The starting design was an antibody Fv modelled against a bacterial DUF1858 domain-containing protein, gripping a largely helical surface with both chains.

Target: MKKKKIEISLESNIMEIIENYPEAIEVFVEYNLPCVGCSAARYESIKDIVAEFGIDGDELIGKIKEGIN

Starting design: VH: EVKLEESGGGLVQPGGSMKLSCVASGFIFSNRPMNWVRQSPEKGLEWVAEIASKAYGGGTHYAESVKGRFTISRDDSKSSVYLQMNNLRPEDTGIYYCTRLSLAPIFYWGQGTLVTVSA VL: DIVLTQSPASLAVSLGQRATISCRASESLSRFGFSNLNWFQQKPGQPPKLLIYSASRLQSGVPARFSGSGSGTDFSLNIHPMEEDDIAMYFCQQDLDVPPTFGGGTKLEIK

A model of the two together, with the target as the first chain:
Amino acid sequence: MKKKKIEISLESNIMEIIENYPEAIEVFVEYNLPCVGCSAARYESIKDIVAEFGIDGDELIGKIKEGIN
Amino acid sequence: EVKLEESGGGLVQPGGSMKLSCVASGFIFSNRPMNWVRQSPEKGLEWVAEIASKAYGGGTHYAESVKGRFTISRDDSKSSVYLQMNNLRPEDTGIYYCTRLSLAPIFYWGQGTLVTVSA
Amino acid sequence: DIVLTQSPASLAVSLGQRATISCRASESLSRFGFSNLNWFQQKPGQPPKLLIYSASRLQSGVPARFSGSGSGTDFSLNIHPMEEDDIAMYFCQQDLDVPPTFGGGTKLEIK
Repeated sequence: MKKKKIEISLESNIMEIIENYPEAIEVFVEYNLPCVGCSAARYESIKDIVAEFGIDGDELIGKIKEGIN
Repeated sequence: EVKLEESGGGLVQPGGSMKLSCVASGFIFSNRPMNWVRQSPEKGLEWVAEIASKAYGGGTHYAESVKGRFTISRDDSKSSVYLQMNNLRPEDTGIYYCTRLSLAPIFYWGQGTLVTVSA
Repeated sequence: DIVLTQSPASLAVSLGQRATISCRASESLSRFGFSNLNWFQQKPGQPPKLLIYSASRLQSGVPARFSGSGSGTDFSLNIHPMEEDDIAMYFCQQDLDVPPTFGGGTKLEIK
């Protein structure tokens, strides 16, 4: 079964990233974002969480992409 | 500073209607799902309704006890969420909270507005 | 819907002693290694205030005498030492699935 390819950007949905790239979970944990497994993650983008937590969105995206091959 | 301010509660007879409003500030309202949660001594805290952001389709969900009688809606230009309540019953009595039940630990609750359904 | 069962419904604890409140979920709240259970405190006339999130993580500004533990379906909130300021209702809440659901609450009093 082919893995669904999605773009990783500020507009990317958190749950969709995790479902397609489970390795991203370690990055979210590193940034102290443990609730990414919760129901609310279905309605949150990277843009949304970086704004709430004061995180560098480009840095977060870069680290997620590093874990994906 | 996040603020959620409910209004519109009061006394209403069974079978009546009432519309609750909630004005939000301190966050980007249009990106967030919004919820109503009510509280009564008999039933405790009870989730009532949710409306998704427009980016996620604006879909609505309701507790079974209110389906067909209550309608949640939003107006992003006014940073507001609404709860239209029709055919009210005594068991709908309670304090209604506008809530942002987003990513933990980022939860916000309004002060609540009291709805009393009594003859 | 996920059912949360709190016990006891009421608890009286002497100042300085330990209060323990339990919450049991109808199904596991674990996903991706996180426990999706939160604890709220509510004082009369106020909305709920978050104390603990992800089962054991202390919310900013909450005193260290509050702690949470557990995983899967069984969770506990501990308050030690008990202080007068801790007289309140306490609720567990799950955010694993929609709709989010709440425990029935525990009334905590000074003995």

Numbering is sequential along each chain; H: and L: mark the antibody's heavy and light chains, and unprefixed residues are the target's. The heavy chain set arginines against acidic Glu44 and Glu52, surrounded Tyr43, and laid CDR-H3 over Cys35, Ala40, Ile49 and Phe53. The light chain covered the hydrophobic patch around Ile25 and followed the backbone from Gly37 to Ser39. All structures and binding effects here came from prediction, not from laboratory measurement.

The first mutant was H:R100E/H:I106Y/L:R31K/L:V98Q. H:Arg100 had paired with Glu52, H:Ile106 had rested against Glu52 and Phe53, L:Arg31 had hydrogen-bonded to the Gly37 backbone, and L:Val98 had grazed Ser39. Predicted affinity worsened. No reliable pose emerged, though placing a carboxylate where an arginine had met Glu52 was a plausible cause.

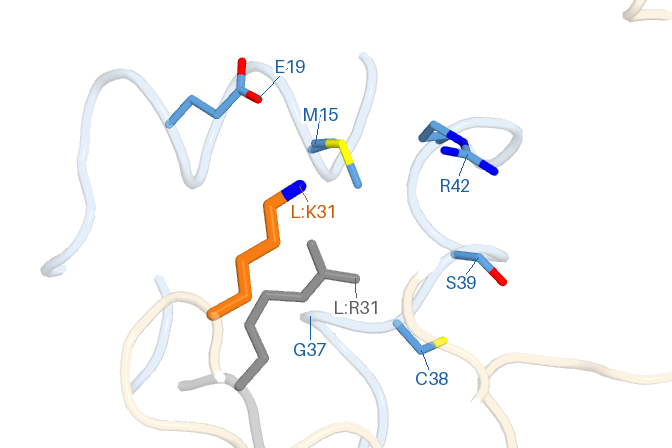
The L:R31K site near Gly37 and Ser39, with the old side chain gray, the new one orange and target residues blue. Here and below, any dashes link polar atoms that lie close in one sampled model; some don't hold up in repeat predictions, and the text doesn't count them.

In H:L103I/L:R31K, the leucine had nestled among Ala40, Ala41, Glu44 and Ile49, and the arginine had held the Gly37 backbone. The binding outlook was likely neutral, and the parent sequence stayed. H:Ile103 traded Ile49 for Cys35 and Cys38, while L:Lys31 only brushed the target. The site apparently accepted either aliphatic shape, and the Gly37 bond seemed dispensable here.

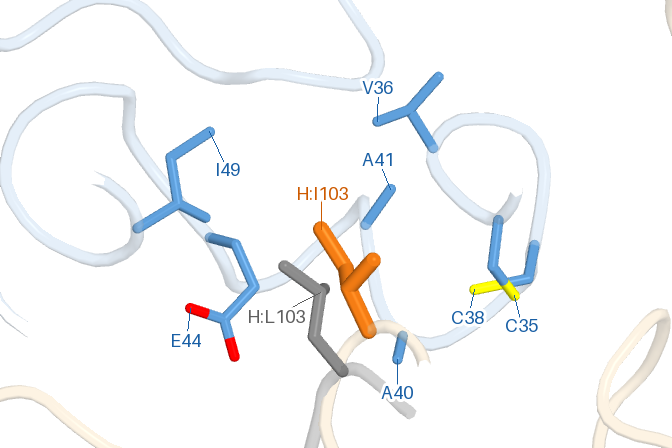
H:L103I among Cys35, Cys38, Ala40, Glu44 and Ile49.

Next came H:R32K/H:P105G/L:F32L/L:R57F. H:Arg32 had engaged Glu44, Asp48 and Glu52; H:Pro105 had touched Phe53; L:Phe32 had covered Ile18, Ile25 and Gly37; and L:Arg57 had met Asn32 and Pro34. This mutant was predicted to bind about as well as the parent sequence and was not kept. Lysine preserved both salt bridges and leucine still reached both isoleucines, perhaps cushioning the contacts lost at H:105 and L:57.

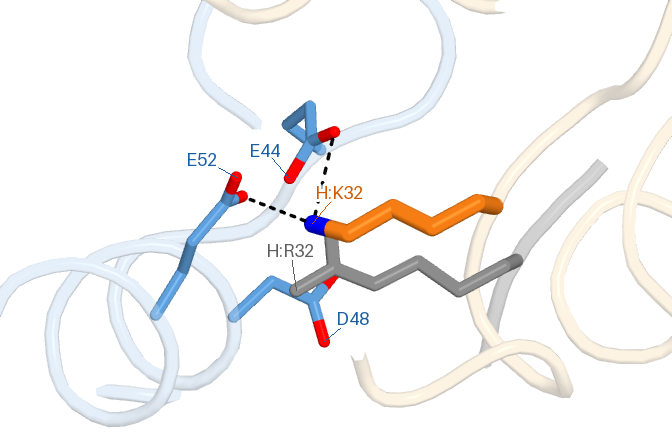
H:R32K beside Glu44, Asp48 and Glu52.

H:R32N/H:Y56G replaced that same acid-facing arginine and a tyrosine that had hydrogen-bonded to Asn13 and leaned on Tyr43. In the model it underperformed the parent sequence. It could not be placed with confidence, probably because a charge and an aromatic contact had gone together.

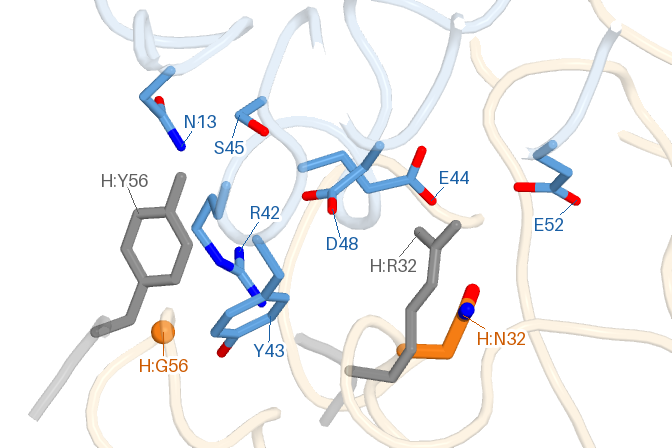
H:R32N/H:Y56G near Asn13, Tyr43, Glu44 and Glu52.

H:Y56A/H:L103W/L:R57G/L:D97Y altered the tyrosine on Tyr43, the leucine by Ala40, the arginine at Asn32 and an aspartate that skimmed Ser39. Computed affinity fell. Again the pose was uncertain; tryptophan may have been too bulky, but two contacting side chains had also been cut back.

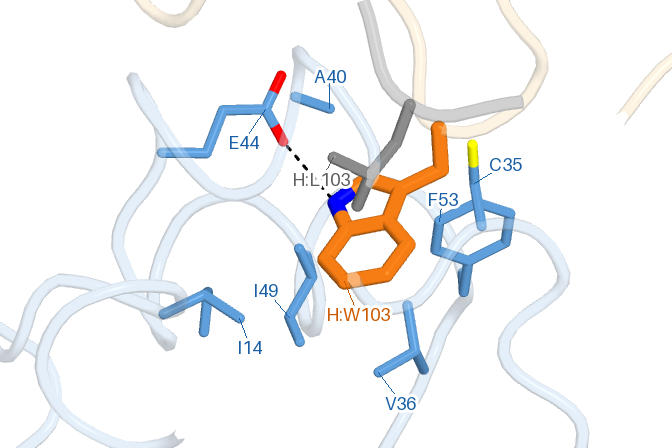
The H:L103W site with Cys35, Ala40, Glu44, Ile49 and Phe53.

In H:N31E/H:S102G/H:L103I/H:I106K, H:Asn31 had grazed Asp48, H:Ser102 had hydrogen-bonded to Glu44, H:Leu103 had sat by Ala40, and H:Ile106 had touched Glu52 and Phe53. The predicted effect on binding was positive, and this became the parent sequence. H:Ile103 contacted Cys35, Ala40 and Glu44, and H:Lys106 lay against Glu52, where its charge may have helped. Yet H:Gly102 gave up a hydrogen bond and H:Glu31 sat near like-charged Asp48, so the contacts explained the gain poorly.

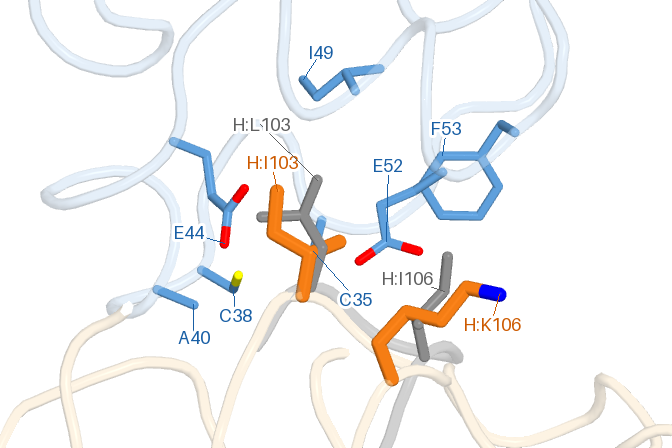
H:L103I and H:I106K with Cys35, Ala40, Glu44, Glu52 and Phe53.

L:F32V/L:D95S changed the ring over Ile18, Ile25 and Gly37, and an aspartate that touched Cys38 and bonded to Ser39 through its backbone. The mutant was expected to hold the target less well than the parent sequence. L:Ser95 kept the backbone bonds but left Cys38, and L:Val32 reached only Ile25. Valine was probably too short for a patch that leucine had spanned.

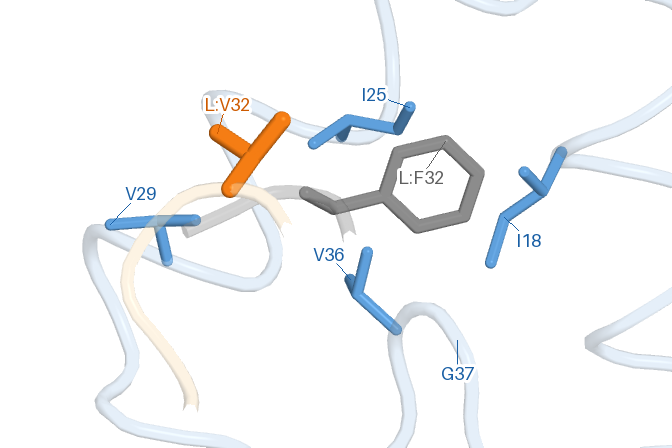
L:F32V facing Ile18, Ile25 and Gly37.

With L:S54N/L:R57P/L:D95R, the outgoing residues were a serine just reaching Pro34, the arginine on Asn32 and Pro34, and the aspartate by Cys38 and Ser39. Modelled binding fell short of the parent sequence. L:Asn54 stayed marginal and L:Arg95 added contacts with Ser39 and Ala40, but L:Pro57 lost the target and L:Phe32 slipped off Ile18 and Gly37. Since phenylalanine at L:57 had been tolerated without steady contact, a distorted loop seemed likelier than the missing arginine alone.

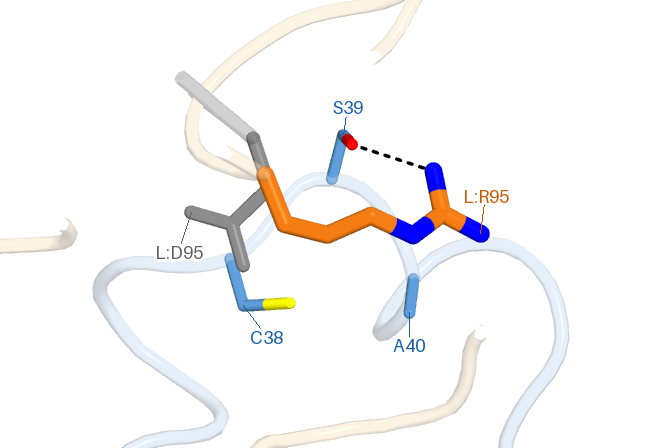
L:D95R beside Cys38, Ser39 and Ala40.

H:R32I/L:L96F replaced the arginine bridging Glu44 and Glu52 and a leucine whose backbone paired with that of Ser39. Predicted affinity dropped. H:Ile32 made no lasting contact and L:Phe96 lost the backbone bond, so two polar anchors had gone, and either could have mattered.

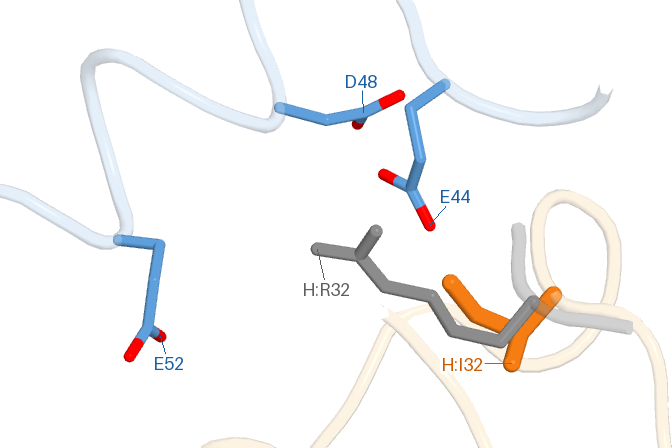
H:R32I opposite Glu44, Asp48 and Glu52.

H:R32K/L:F32Y revisited the arginine at Glu44, Asp48 and Glu52 and the ring on Ile18, Ile25 and Gly37. The computed outlook was neutral, leaving the parent sequence in place. Lysine retained only the Glu44 bridge, while tyrosine kept the ring's contacts and added Val36. Conserving charge and aromatic bulk apparently sufficed.

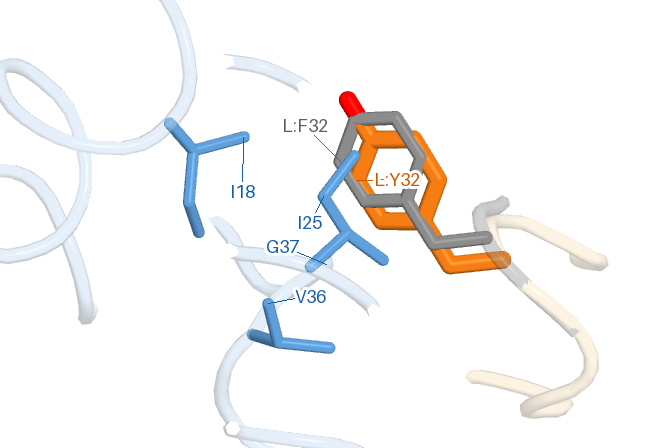
L:F32Y over Ile18, Ile25, Val36 and Gly37.

In H:Y56I/H:G102K/L:L96M, the tyrosine had lain on Tyr43, the glycine had skimmed Ala40 and Glu44, and the leucine had backbone-paired with Ser39. This binder was predicted to attach more weakly than the parent sequence. H:Ile56 still touched Tyr43, but L:Met96 lost the Ser39 bond. H:Lys102 bridged to Glu52 while H:Arg32 and H:Arg100 both let go of it, suggesting that the new charge merely displaced existing partners.

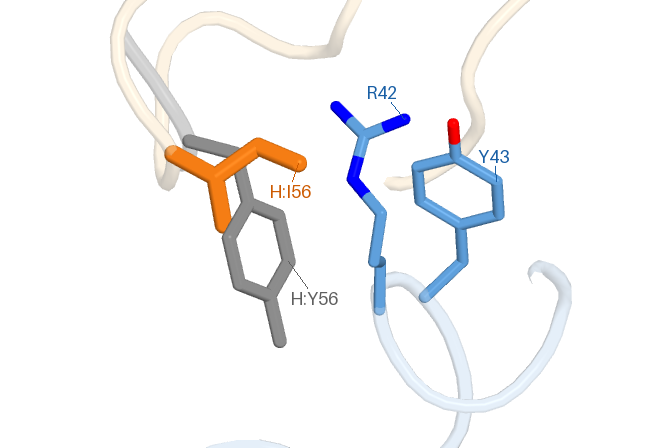
H:Y56I by Arg42 and Tyr43, with the old binder superimposed on the new pose.

H:P105S/L:N36Q/L:Q59A swapped a proline against Phe53, an asparagine against Cys38 and a glutamine with no stable contact. It outperformed the parent sequence in the prediction and replaced it. The H:Ser105 backbone hydrogen-bonded to Glu52, and L:Gln36 reached the Pro34 backbone while touching Gly37 and Cys38; L:Ala59 stayed clear. H:Ile103 and H:Ala104 also settled against Glu52, which H:Arg32 released. Glutamine's extra reach and a freer CDR-H3 backbone were both plausible contributors.

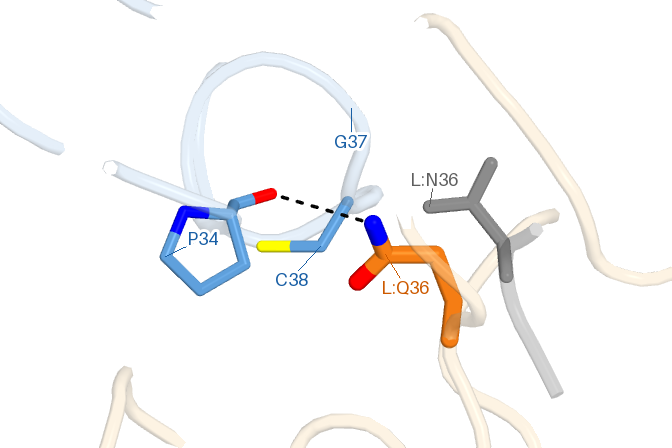
L:N36Q alongside Pro34, Gly37 and Cys38.

In H:S53P/L:F32Y, the serine had made no consistent contact, and the phenylalanine by now lay on Ile25, Val36 and Gly37. Modelled affinity improved, and both swaps were carried forward. H:Pro53 joined the residues around Tyr43, while L:Tyr32 touched the same three residues as before. Proline against an aromatic ring was the more evident explanation, although neither swap was tested alone.

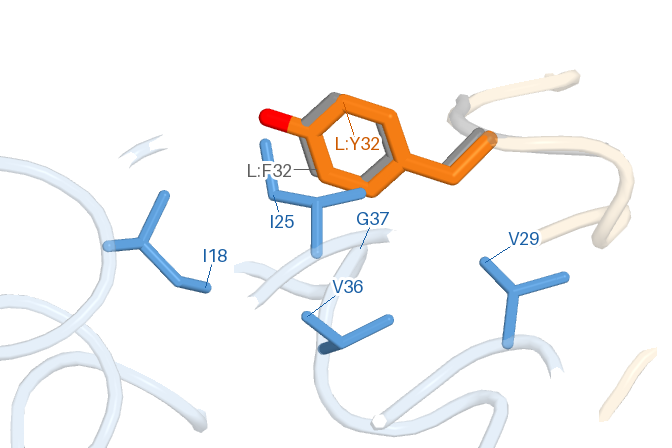
L:F32Y with Ile25, Val36 and Gly37.

L:F34M/L:D95Q changed a ring that spanned Val29, Asn32, Leu33, Pro34 and Val36, together with the aspartate backbone-bonded to Ser39. The binding forecast was negative. L:Gln95 kept those bonds and touched Cys38, but L:Met34 reached only Asn32 and Leu33. A slender chain probably could not replace the ring's broad face.

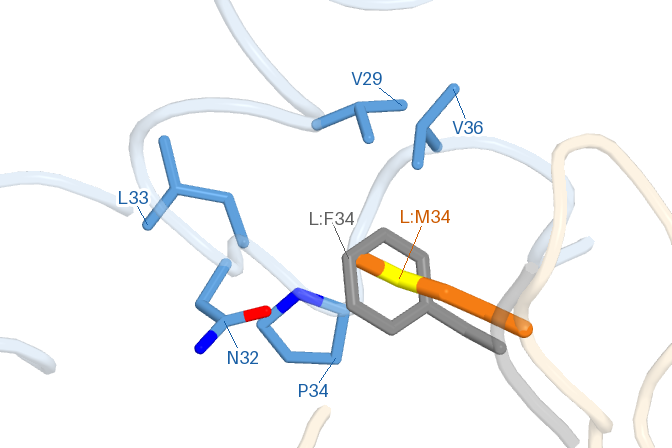
L:F34M among Val29, Asn32, Leu33, Pro34 and Val36.

In H:G102L/H:I103L/L:D95L, the glycine had grazed Ala40, the isoleucine had contacted Cys35, Glu44, Ile49 and Glu52, and the aspartate had held Ser39. The mutant was predicted to bind less tightly than the parent sequence. H:Leu102 hardly engaged, H:Leu103 added Phe53 and a backbone bond to Glu44, and L:Leu95 kept the Ser39 bonds. However, H:Ala104 left Glu52 and Phe53, and L:Arg31 lost its Gly37 bond, so the larger residues may have shifted the loops.

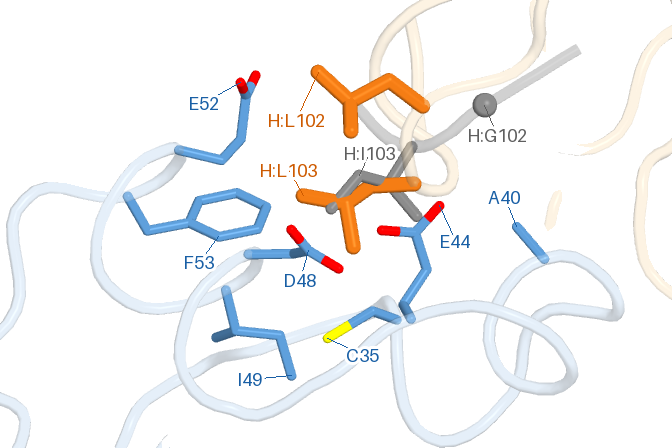
H:I103L and H:G102L near Cys35, Glu44, Ile49, Glu52 and Phe53.

The best design overall was therefore the one reached with H:S53P/L:F32Y, which also carried H:N31E/H:S102G/H:L103I/H:P105S/H:I106K/L:N36Q/L:Q59A. Its interface was modelled with confidence, and its predicted binding was far better than the start's.

Final design: VH: EVKLEESGGGLVQPGGSMKLSCVASGFIFSERPMNWVRQSPEKGLEWVAEIAPKAYGGGTHYAESVKGRFTISRDDSKSSVYLQMNNLRPEDTGIYYCTRLGIASKFYWGQGTLVTVSA VL: DIVLTQSPASLAVSLGQRATISCRASESLSRYGFSQLNWFQQKPGQPPKLLIYSASRLASGVPARFSGSGSGTDFSLNIHPMEEDDIAMYFCQQDLDVPPTFGGGTKLEIK

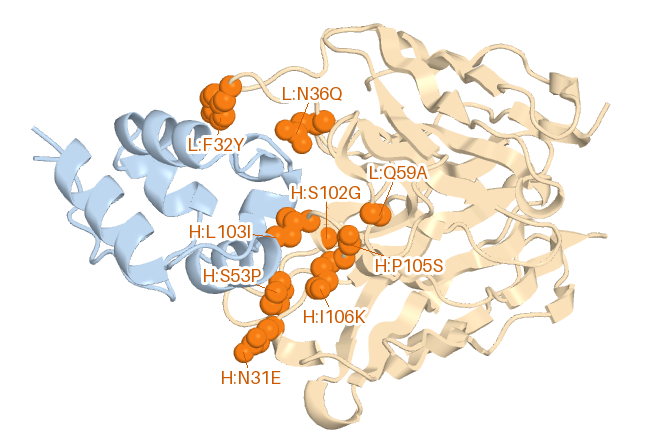
The whole final complex, with the target pale blue, the binder pale orange and the side chains that differ from the start as orange spheres.

For the target's acidic face, the predictions favored arginine or lysine at H:32 near Glu44, and the best design paired H:Lys106 with Glu52. Beside these they favored a small residue at H:102, a medium aliphatic one at H:103 and serine at H:105. Tyr43 was best enclosed by H:Pro33, H:Ala52, H:Pro53 and H:Tyr56, with H:Glu50 supplying a hydrogen bond. The hydrophobic patch suited a large side chain at L:32 and phenylalanine at L:34, while the backbone from Pro34 to Ser39 suited L:Gln36, L:Arg31 and main-chain pairing from L:Asp95.

The predictions disfavored mutants that removed the charge at H:32, reversed it at H:100, put tryptophan at H:103, or replaced H:Tyr56, L:Asp95 or L:Leu96. Those swaps always came with others, so each warning remains an inference, especially at L:95, where the modelled substitutes kept their bonds to Ser39.